Antibody side chains at a helical site on a RinA family protein

This site on a RinA family protein posed a mixed chemical problem. Its helices presented bulky tryptophans alongside charged and small polar side chains, with stretches of loop nearby. An antibody had to cover the nonpolar surfaces while leaving the polar groups a partner or access to water. All structures and effects on binding described here were computed, and none was measured.

Target sequence: MADKVDKLLTDYFTGDLQRKISMRVDMLNTVQEIDENTGGGRAQYKYSNAVENKMITEESDAELVALRHNKKVIDTWTSGMDKVRYQVMKEMYCRHKTWDKIALDNGVSRTTMAEWRKELKFSIEGWGLLITY

Starting antibody Fv: VH: QLQLQESGPGLVKPSETLTLTCTVSGGSISESYIAWVWIRQPPGKGLEWIGHIFINGFTDYNPSLKSRVTVSVDTSKNQFSLKLNSVAATDTALYYCARSNFRFNRGAFDIWGQGTLVTVSS VL: QSALTQPASVSGSPGQSITISCTGTSSDGVDFKFASWYQQHPGKAPELMIYKVSKRPSGVSDRFSGSKSGNTASLTISGLQAEDEADYYCSSYTRDFTYVFGGGTKLTVL

The two are predicted to dock like this:
Amino acid sequence: MADKVDKLLTDYFTGDLQRKISMRVDMLNTVQEIDENTGGGRAQYKYSNAVENKMITEESDAELVALRHNKKVIDTWTSGMDKVRYQVMKEMYCRHKTWDKIALDNGVSRTTMAEWRKELKFSIEGWGLLITY
Amino acid sequence: QLQLQESGPGLVKPSETLTLTCTVSGGSISESYIAWVWIRQPPGKGLEWIGHIFINGFTDYNPSLKSRVTVSVDTSKNQFSLKLNSVAATDTALYYCARSNFRFNRGAFDIWGQGTLVTVSS
Amino acid sequence: QSALTQPASVSGSPGQSITISCTGTSSDGVDFKFASWYQQHPGKAPELMIYKVSKRPSGVSDRFSGSKSGNTASLTISGLQAEDEADYYCSSYTRDFTYVFGGGTKLTVL
């Protein structure tokens, strides 16, 4: 049964989470470019302010802050995984293979896969670090 | 059973780089969900977390030290290391390596090395 | 900058119970869900006494207990003994993926 953590893990392993982050950054940069062109400062002073304004804009954007933070939560909990466990989680959430195919390809049982998924979700949920926005 | 042992110089000159190594014995540095940690304690003062590293190389650092610190792991030697650049007198401390278990929401430092004193003095 | 606040010292007589407090703020990103406590005798490395707010590692006396309320974690030592005289540190993991320690509390057993 899919839930909020499953949706986030799906976005993470499929690359959609990183795409959402990149798209949000691109949108914020476009707004900042427009402001710079209408602001009319000295070129050197303009470039210095532009860098500082970009950092402040991104740090103040609730969506980007939440996306980056939630990605770092998952990065943290996947960083300790051995290669086989990581690969199994990735294949389970990318959904290009049946669980039987994943089990065969990685030399694990379906029961082990279910236990690993439950453990990952429980750890992420139990730390309570995910941000809802 | 698992033990941690710090090693490195006891004396470092100001502006130089401090390098410490922690050797893991009685267990594997590649154990899943383990963060390998550096913590320090200036003489007569409290504990300060420096940073940690996971087996895949992912790190987090104390923001006050982040610009000067690097933690690395060498799985072939069962060791992890601390590099602190541009040291000053305020970096004089007992340096501990430690283990943190992130599995099952623990996150505490359950195994510590004995500590090694590093003095920064000309 | 962000620090957990502990009393500098506490004292008690043998057989009494004492409590050491550890207070953070929400602006420090501390929620104390995973608060831990460490005991340090002079010249020795810290030893984990309490993790996950209230859990004891194997080998730690049940005289040690932990709790939290809001932004305050507490360590309680019942049946105080001379060997409990040490420095005690709280620690927490923050929402910024860092660890912070309290300033430490010196426990004196009179």

HC and LC mark the antibody's heavy and light chains, each numbered sequentially. Every step was compared with the parent sequence, meaning the best design up to that point.

The first step, HC F58L in CDR-H2, was predicted to strengthen binding. The phenylalanine had rested against target K72, D75 and S79, whereas leucine touched only S79. Fewer contacts did not explain the gain, although a smaller, nonaromatic side chain may have fitted this polar stretch of helix more easily. The substitution was kept.

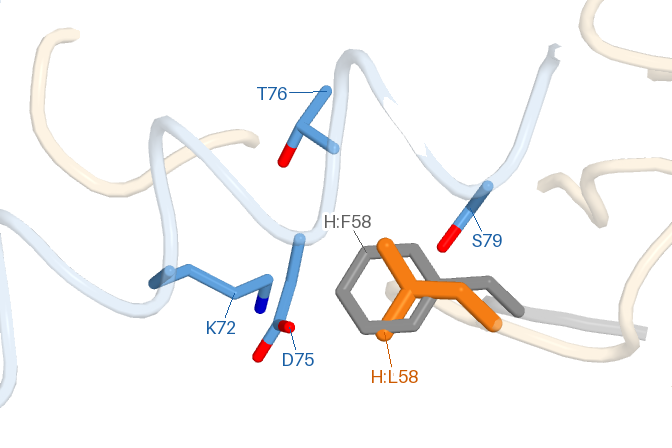
HC F58L is shown with the old side chain in gray, the new one in orange, and target K72, D75, T76 and S79 in blue. Dashes in these pictures mark polar contacts in a single prediction; the text follows the consensus of the predictions, so the two can differ.

HC F104G, in CDR-H3, was predicted to stabilize the complex. The phenylalanine had made no lasting contact with the target, but the glycine backbone formed hydrogen bonds to target S123 and W127. Glycine allows backbone angles that other residues disfavor, so it plausibly let the loop bring its main chain up to the surface. It became part of the parent sequence.

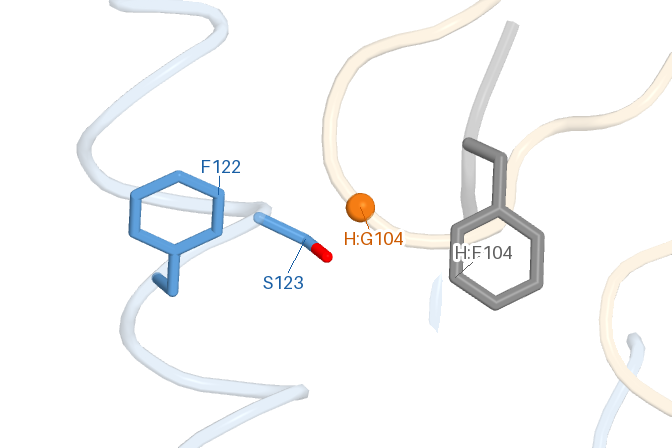
HC F104G is shown near target F122 and S123, with the old antibody laid onto the new pose.

With HC Y33F in CDR-H1, the antibody was predicted to bind worse. Tyrosine had packed against target W77, M81 and E119. Phenylalanine retained M81 and the backbone hydrogen bond with target G80, but exchanged W77 and E119 for R85. In CDR-H2, HC F54 and I55 lost contact with target G80, and HC N56 lost its backbone bond with target S79. The hydroxyl may therefore have helped position both the ring and the neighboring loop. Tyrosine stayed.

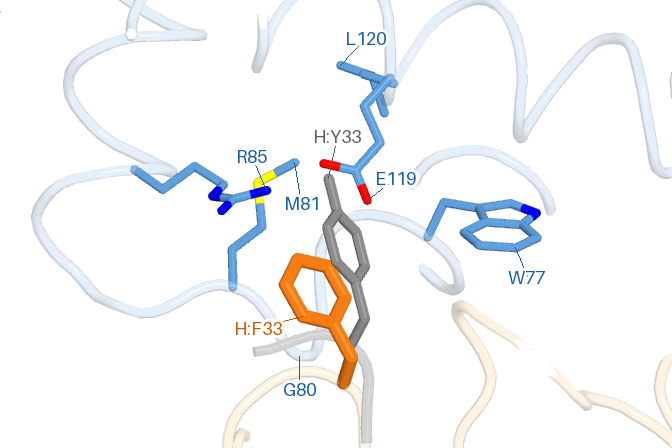
HC Y33F is shown among target W77, G80, M81, R85, E119 and L120.

The CDR-H2 substitution HC L58H was predicted to weaken binding. In the current parent sequence, leucine reached target K72, D75 and S79, and histidine gave up the contact with D75. Since leucine had also outranked phenylalanine, the position seemed to prefer a branched aliphatic group to a flat ring, and leucine was retained.

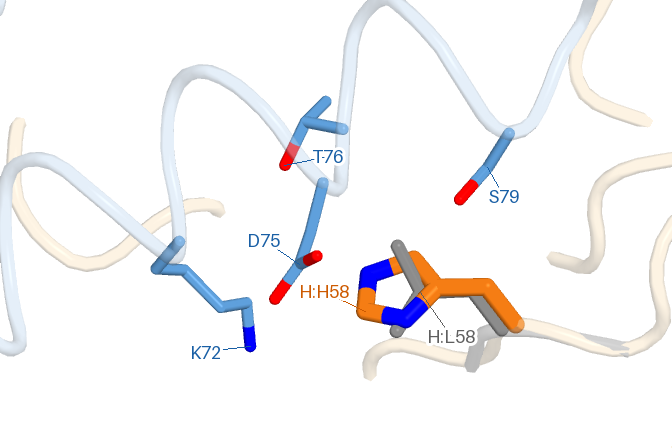
HC L58H is shown beside target K72, D75, T76 and S79.

HC F102S in CDR-H3 was predicted to be severely damaging. Phenylalanine had lain against target T76, W77 and W127, with its backbone hydrogen bonded to W77. The serine variant could not be placed reliably on the target, so its contacts were unknown. A small polar side chain probably could not replace the broad nonpolar surface that had met the two tryptophans. The parent sequence was unchanged.

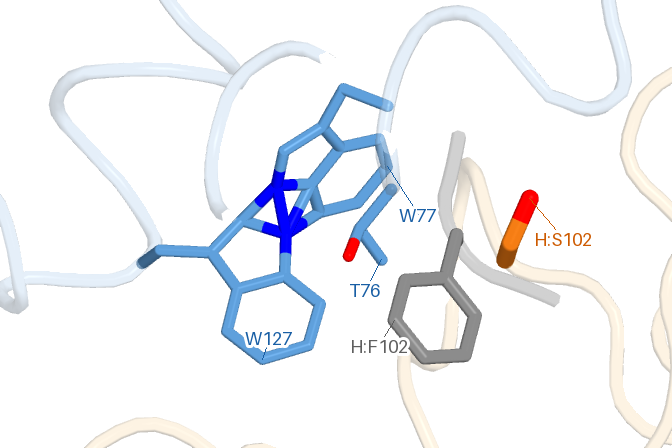
HC F102S is shown with target T76, W77 and W127.

In CDR-L3, LC Y99W was predicted to be advantageous. Tyrosine had lacked a consistent partner, while tryptophan packed against target W127. The larger ring system likely spanned a gap that tyrosine could not, and the substitution was carried forward.

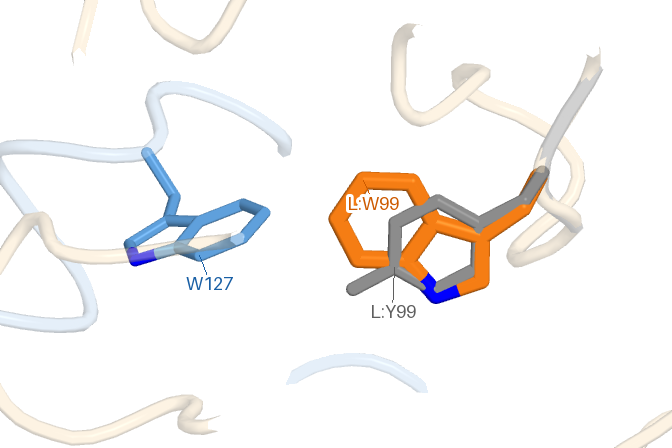
LC Y99W is shown next to target W127.

HC R103L in CDR-H3 was predicted to be tolerated, with binding about unchanged. Arginine had formed a salt bridge with target E119 but also sat near the positive charge of target R85. Leucine still touched E119 and removed both the attraction and the repulsion, which may have roughly cancelled. Elsewhere, HC L58 gained contact with target K72, while HC Y33 and N105 lost target E119 and F122, respectively. With no clear benefit from the change, arginine remained.

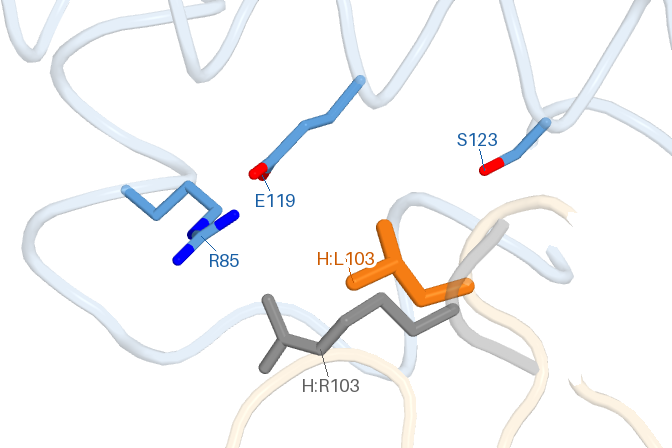
HC R103L is shown near target R85, E119 and S123.

The variant carrying LC Y93F in CDR-L3 was expected to be a weaker binder. Both rings lay against target W127 and L129, and the only contact lost was elsewhere, between HC N105 and target F122. The contacts thus gave no clear reason why the hydroxyl mattered. The substitution was not adopted.

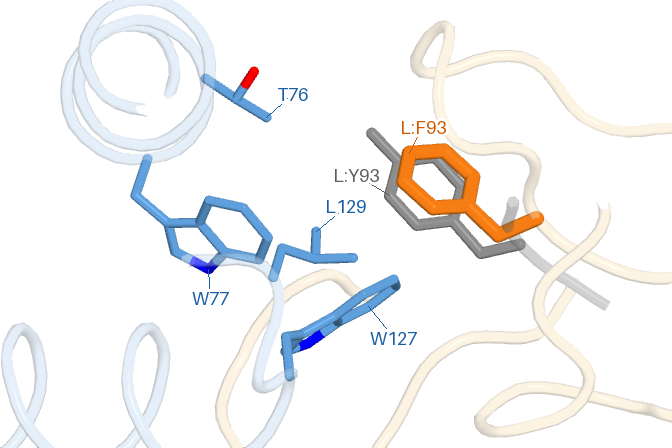
LC Y93F is shown with target T76, W77, W127 and L129.

The next step paired HC G104L in CDR-H3 with LC F97W in CDR-L3 and was predicted to destabilize the complex greatly. In the parent sequence, the glycine backbone bonded to target S123 and W127, and the phenylalanine covered target H69, K72 and V73. No dependable binding arrangement emerged for the variant. Added bulk at either position could have spoiled the fit, but the two effects could not be separated, and neither substitution was kept.

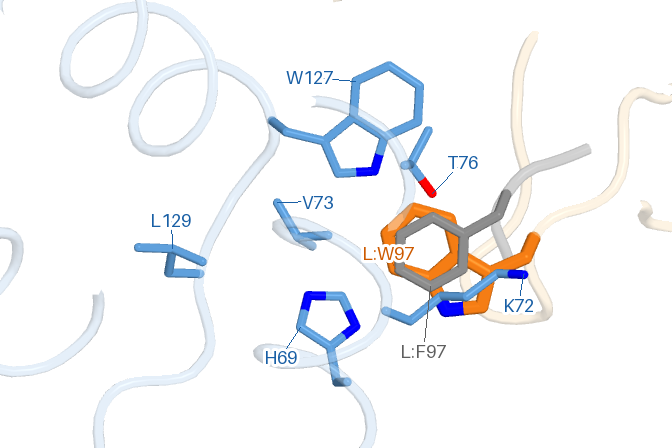
LC F97W is shown among target H69, K72, V73, T76, W127 and L129.

Together, HC Y33Q in CDR-H1 and HC F102M in CDR-H3 were predicted to weaken binding sharply. Glutamine touched target W77 and bonded to its backbone, but lost tyrosine's packing against target M81 and E119, and its own backbone bond moved from target G80 to S79. Methionine still met both target tryptophans but lost T76, and its backbone bond switched from W77 to W127. HC S32 and N56 also changed partners, and HC F54 lost target G80. The new hydrogen bonds apparently did not make up for replacing two rigid rings with flexible chains, though the share of each substitution was unknown. Both were discarded.

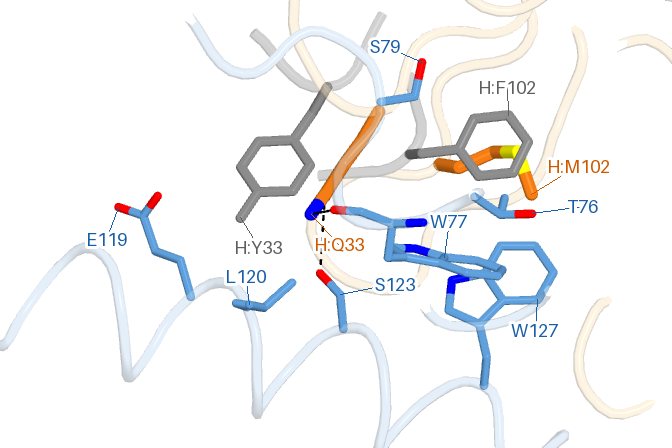
HC Y33Q and HC F102M are shown with target T76, W77, S79, E119, L120, S123 and W127.

A variant combining HC Y33V in CDR-H1 with HC N56Q in CDR-H2 was predicted to bind far worse. Valine kept target W77 and the backbone bond with G80, but no longer reached M81 or E119. Glutamine traded asparagine's side-chain hydrogen bond to target S79 for one to the backbone of M81. Bonds from HC S32 to target D82 and from HC G104 to target S123 also disappeared. The result fitted a preference for tyrosine at HC 33, although the longer amide at HC 56 could have contributed. The parent sequence stood.

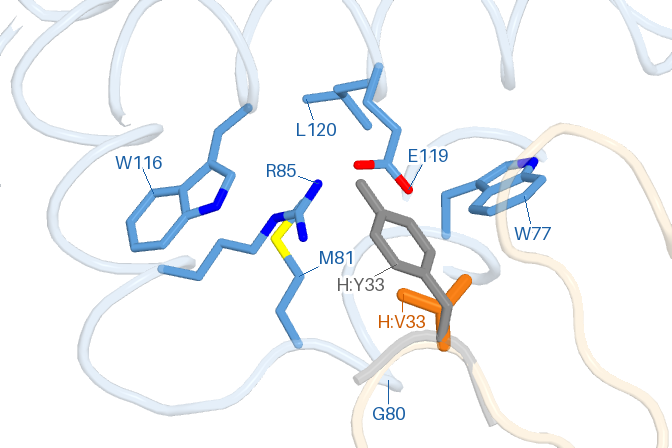
HC Y33V is shown among target W77, G80, M81, R85, W116, E119 and L120.

HC I34Y in CDR-H1 and HC G107L in CDR-H3 were jointly predicted to strengthen binding. HC 34 only grazed target G80 with either side chain. Glycine at HC 107 had scarcely reached target W127, whereas leucine packed against both W77 and W127. HC S32 gained a hydrogen bond and packing with target R85, and HC N105 bonded to target W77 while losing F122. HC F102 also lost target W127, and LC F34 lost target G126. Nonpolar cover for the tryptophans was a plausible source of the gain, but neither substitution was tested alone. Both entered the parent sequence.

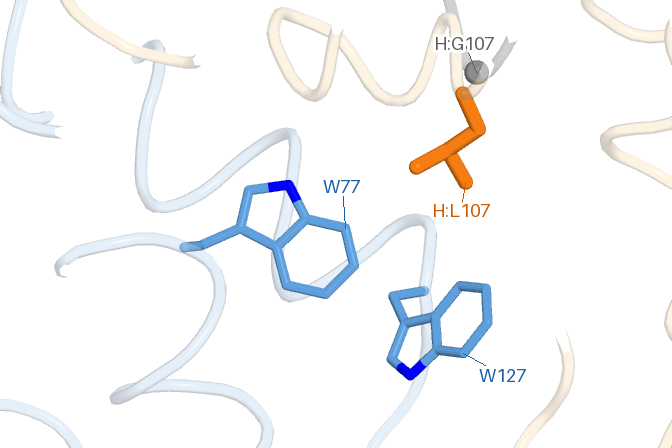
HC G107L is shown beside target W77 and W127.

Introducing HC S30K in CDR-H1 with HC I55E in CDR-H2 was predicted to be highly damaging. Serine had lightly touched target G80 and D82, and lysine found no stable partner. Isoleucine had packed against target G80 and M81 and shared a backbone hydrogen bond with S79, whereas glutamate merely brushed S79 and M81. HC S32 lost its hold on target R85, and HC Y33 lost target W77. Placing a charge against methionine may have been costly, though the lysine could also have played a part. Neither was retained.

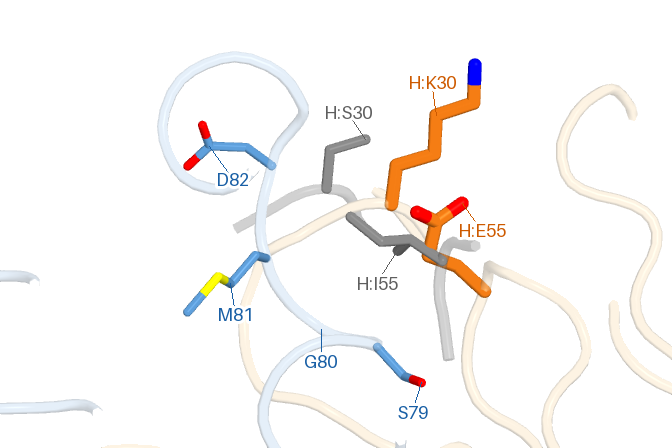
HC I55E and HC S30K are shown near target S79, G80, M81 and D82.

HC I55V in CDR-H2 was predicted to leave binding essentially unchanged. Valine kept the contact with target G80 but lost M81 and the backbone bond with S79. Those two contacts therefore seemed dispensable, at least while the side chain stayed nonpolar and branched. Isoleucine was left in place.

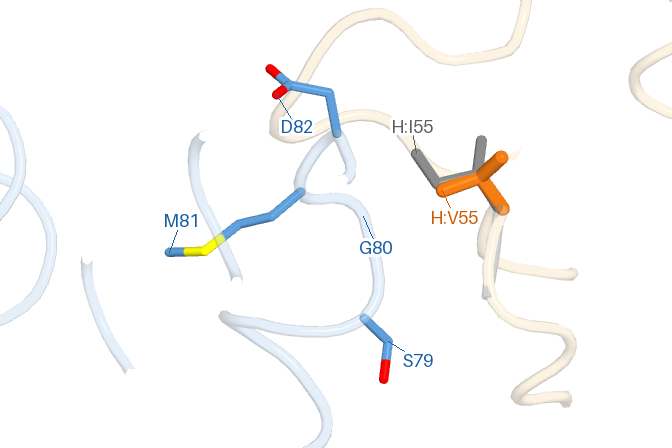
HC I55V is shown near target S79, G80, M81 and D82.

The best design of the series carried HC I34Y, F58L, F104G and G107L together with LC Y99W. It was expected to be a much stronger binder than the starting antibody, and its interface was modelled with confidence.

Final sequence: VH: QLQLQESGPGLVKPSETLTLTCTVSGGSISESYYAWVWIRQPPGKGLEWIGHIFINGLTDYNPSLKSRVTVSVDTSKNQFSLKLNSVAATDTALYYCARSNFRGNRLAFDIWGQGTLVTVSS VL: QSALTQPASVSGSPGQSITISCTGTSSDGVDFKFASWYQQHPGKAPELMIYKVSKRPSGVSDRFSGSKSGNTASLTISGLQAEDEADYYCSSYTRDFTWVFGGGTKLTVL

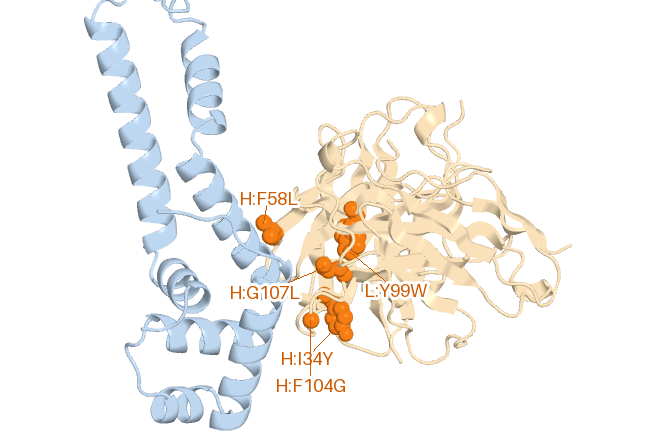
The whole final complex is shown with the target in pale blue, the antibody in pale orange and the side chains that differ from the start as orange spheres.

Overall, the predictions favored generous nonpolar cover for target W77 and W127. In the final model it came from HC Y33, F102 and L107 and from LC F34 and Y93, with HC L107 having been assessed only alongside HC Y34. Tryptophan was preferred at LC 99 and glycine at HC 104, although the contacts they first made were not evident in the final interface. Along target K72 to M81, the favored design used leucine at HC 58, isoleucine or valine at HC 55, and backbone hydrogen bonds to target S79 and G80. HC S32 and N56 added side-chain hydrogen bonds, HC F54 and LC F97 added aromatic packing, and HC D60 formed a salt bridge with target K72, though none of these was varied alone. HC 103 accepted either arginine or leucine.

The predictions argued against removing the tyrosine hydroxyl at HC 33 or LC 93, placing phenylalanine or histidine at HC 58, and especially shrinking HC F102 to serine. On the less direct evidence of paired substitutions, they also disfavored replacing the rings at HC 33 and 102 with flexible chains, combining valine at HC 33 with glutamine at HC 56, adding bulk at HC 104 and LC 97, and introducing charges at HC 30 and 55.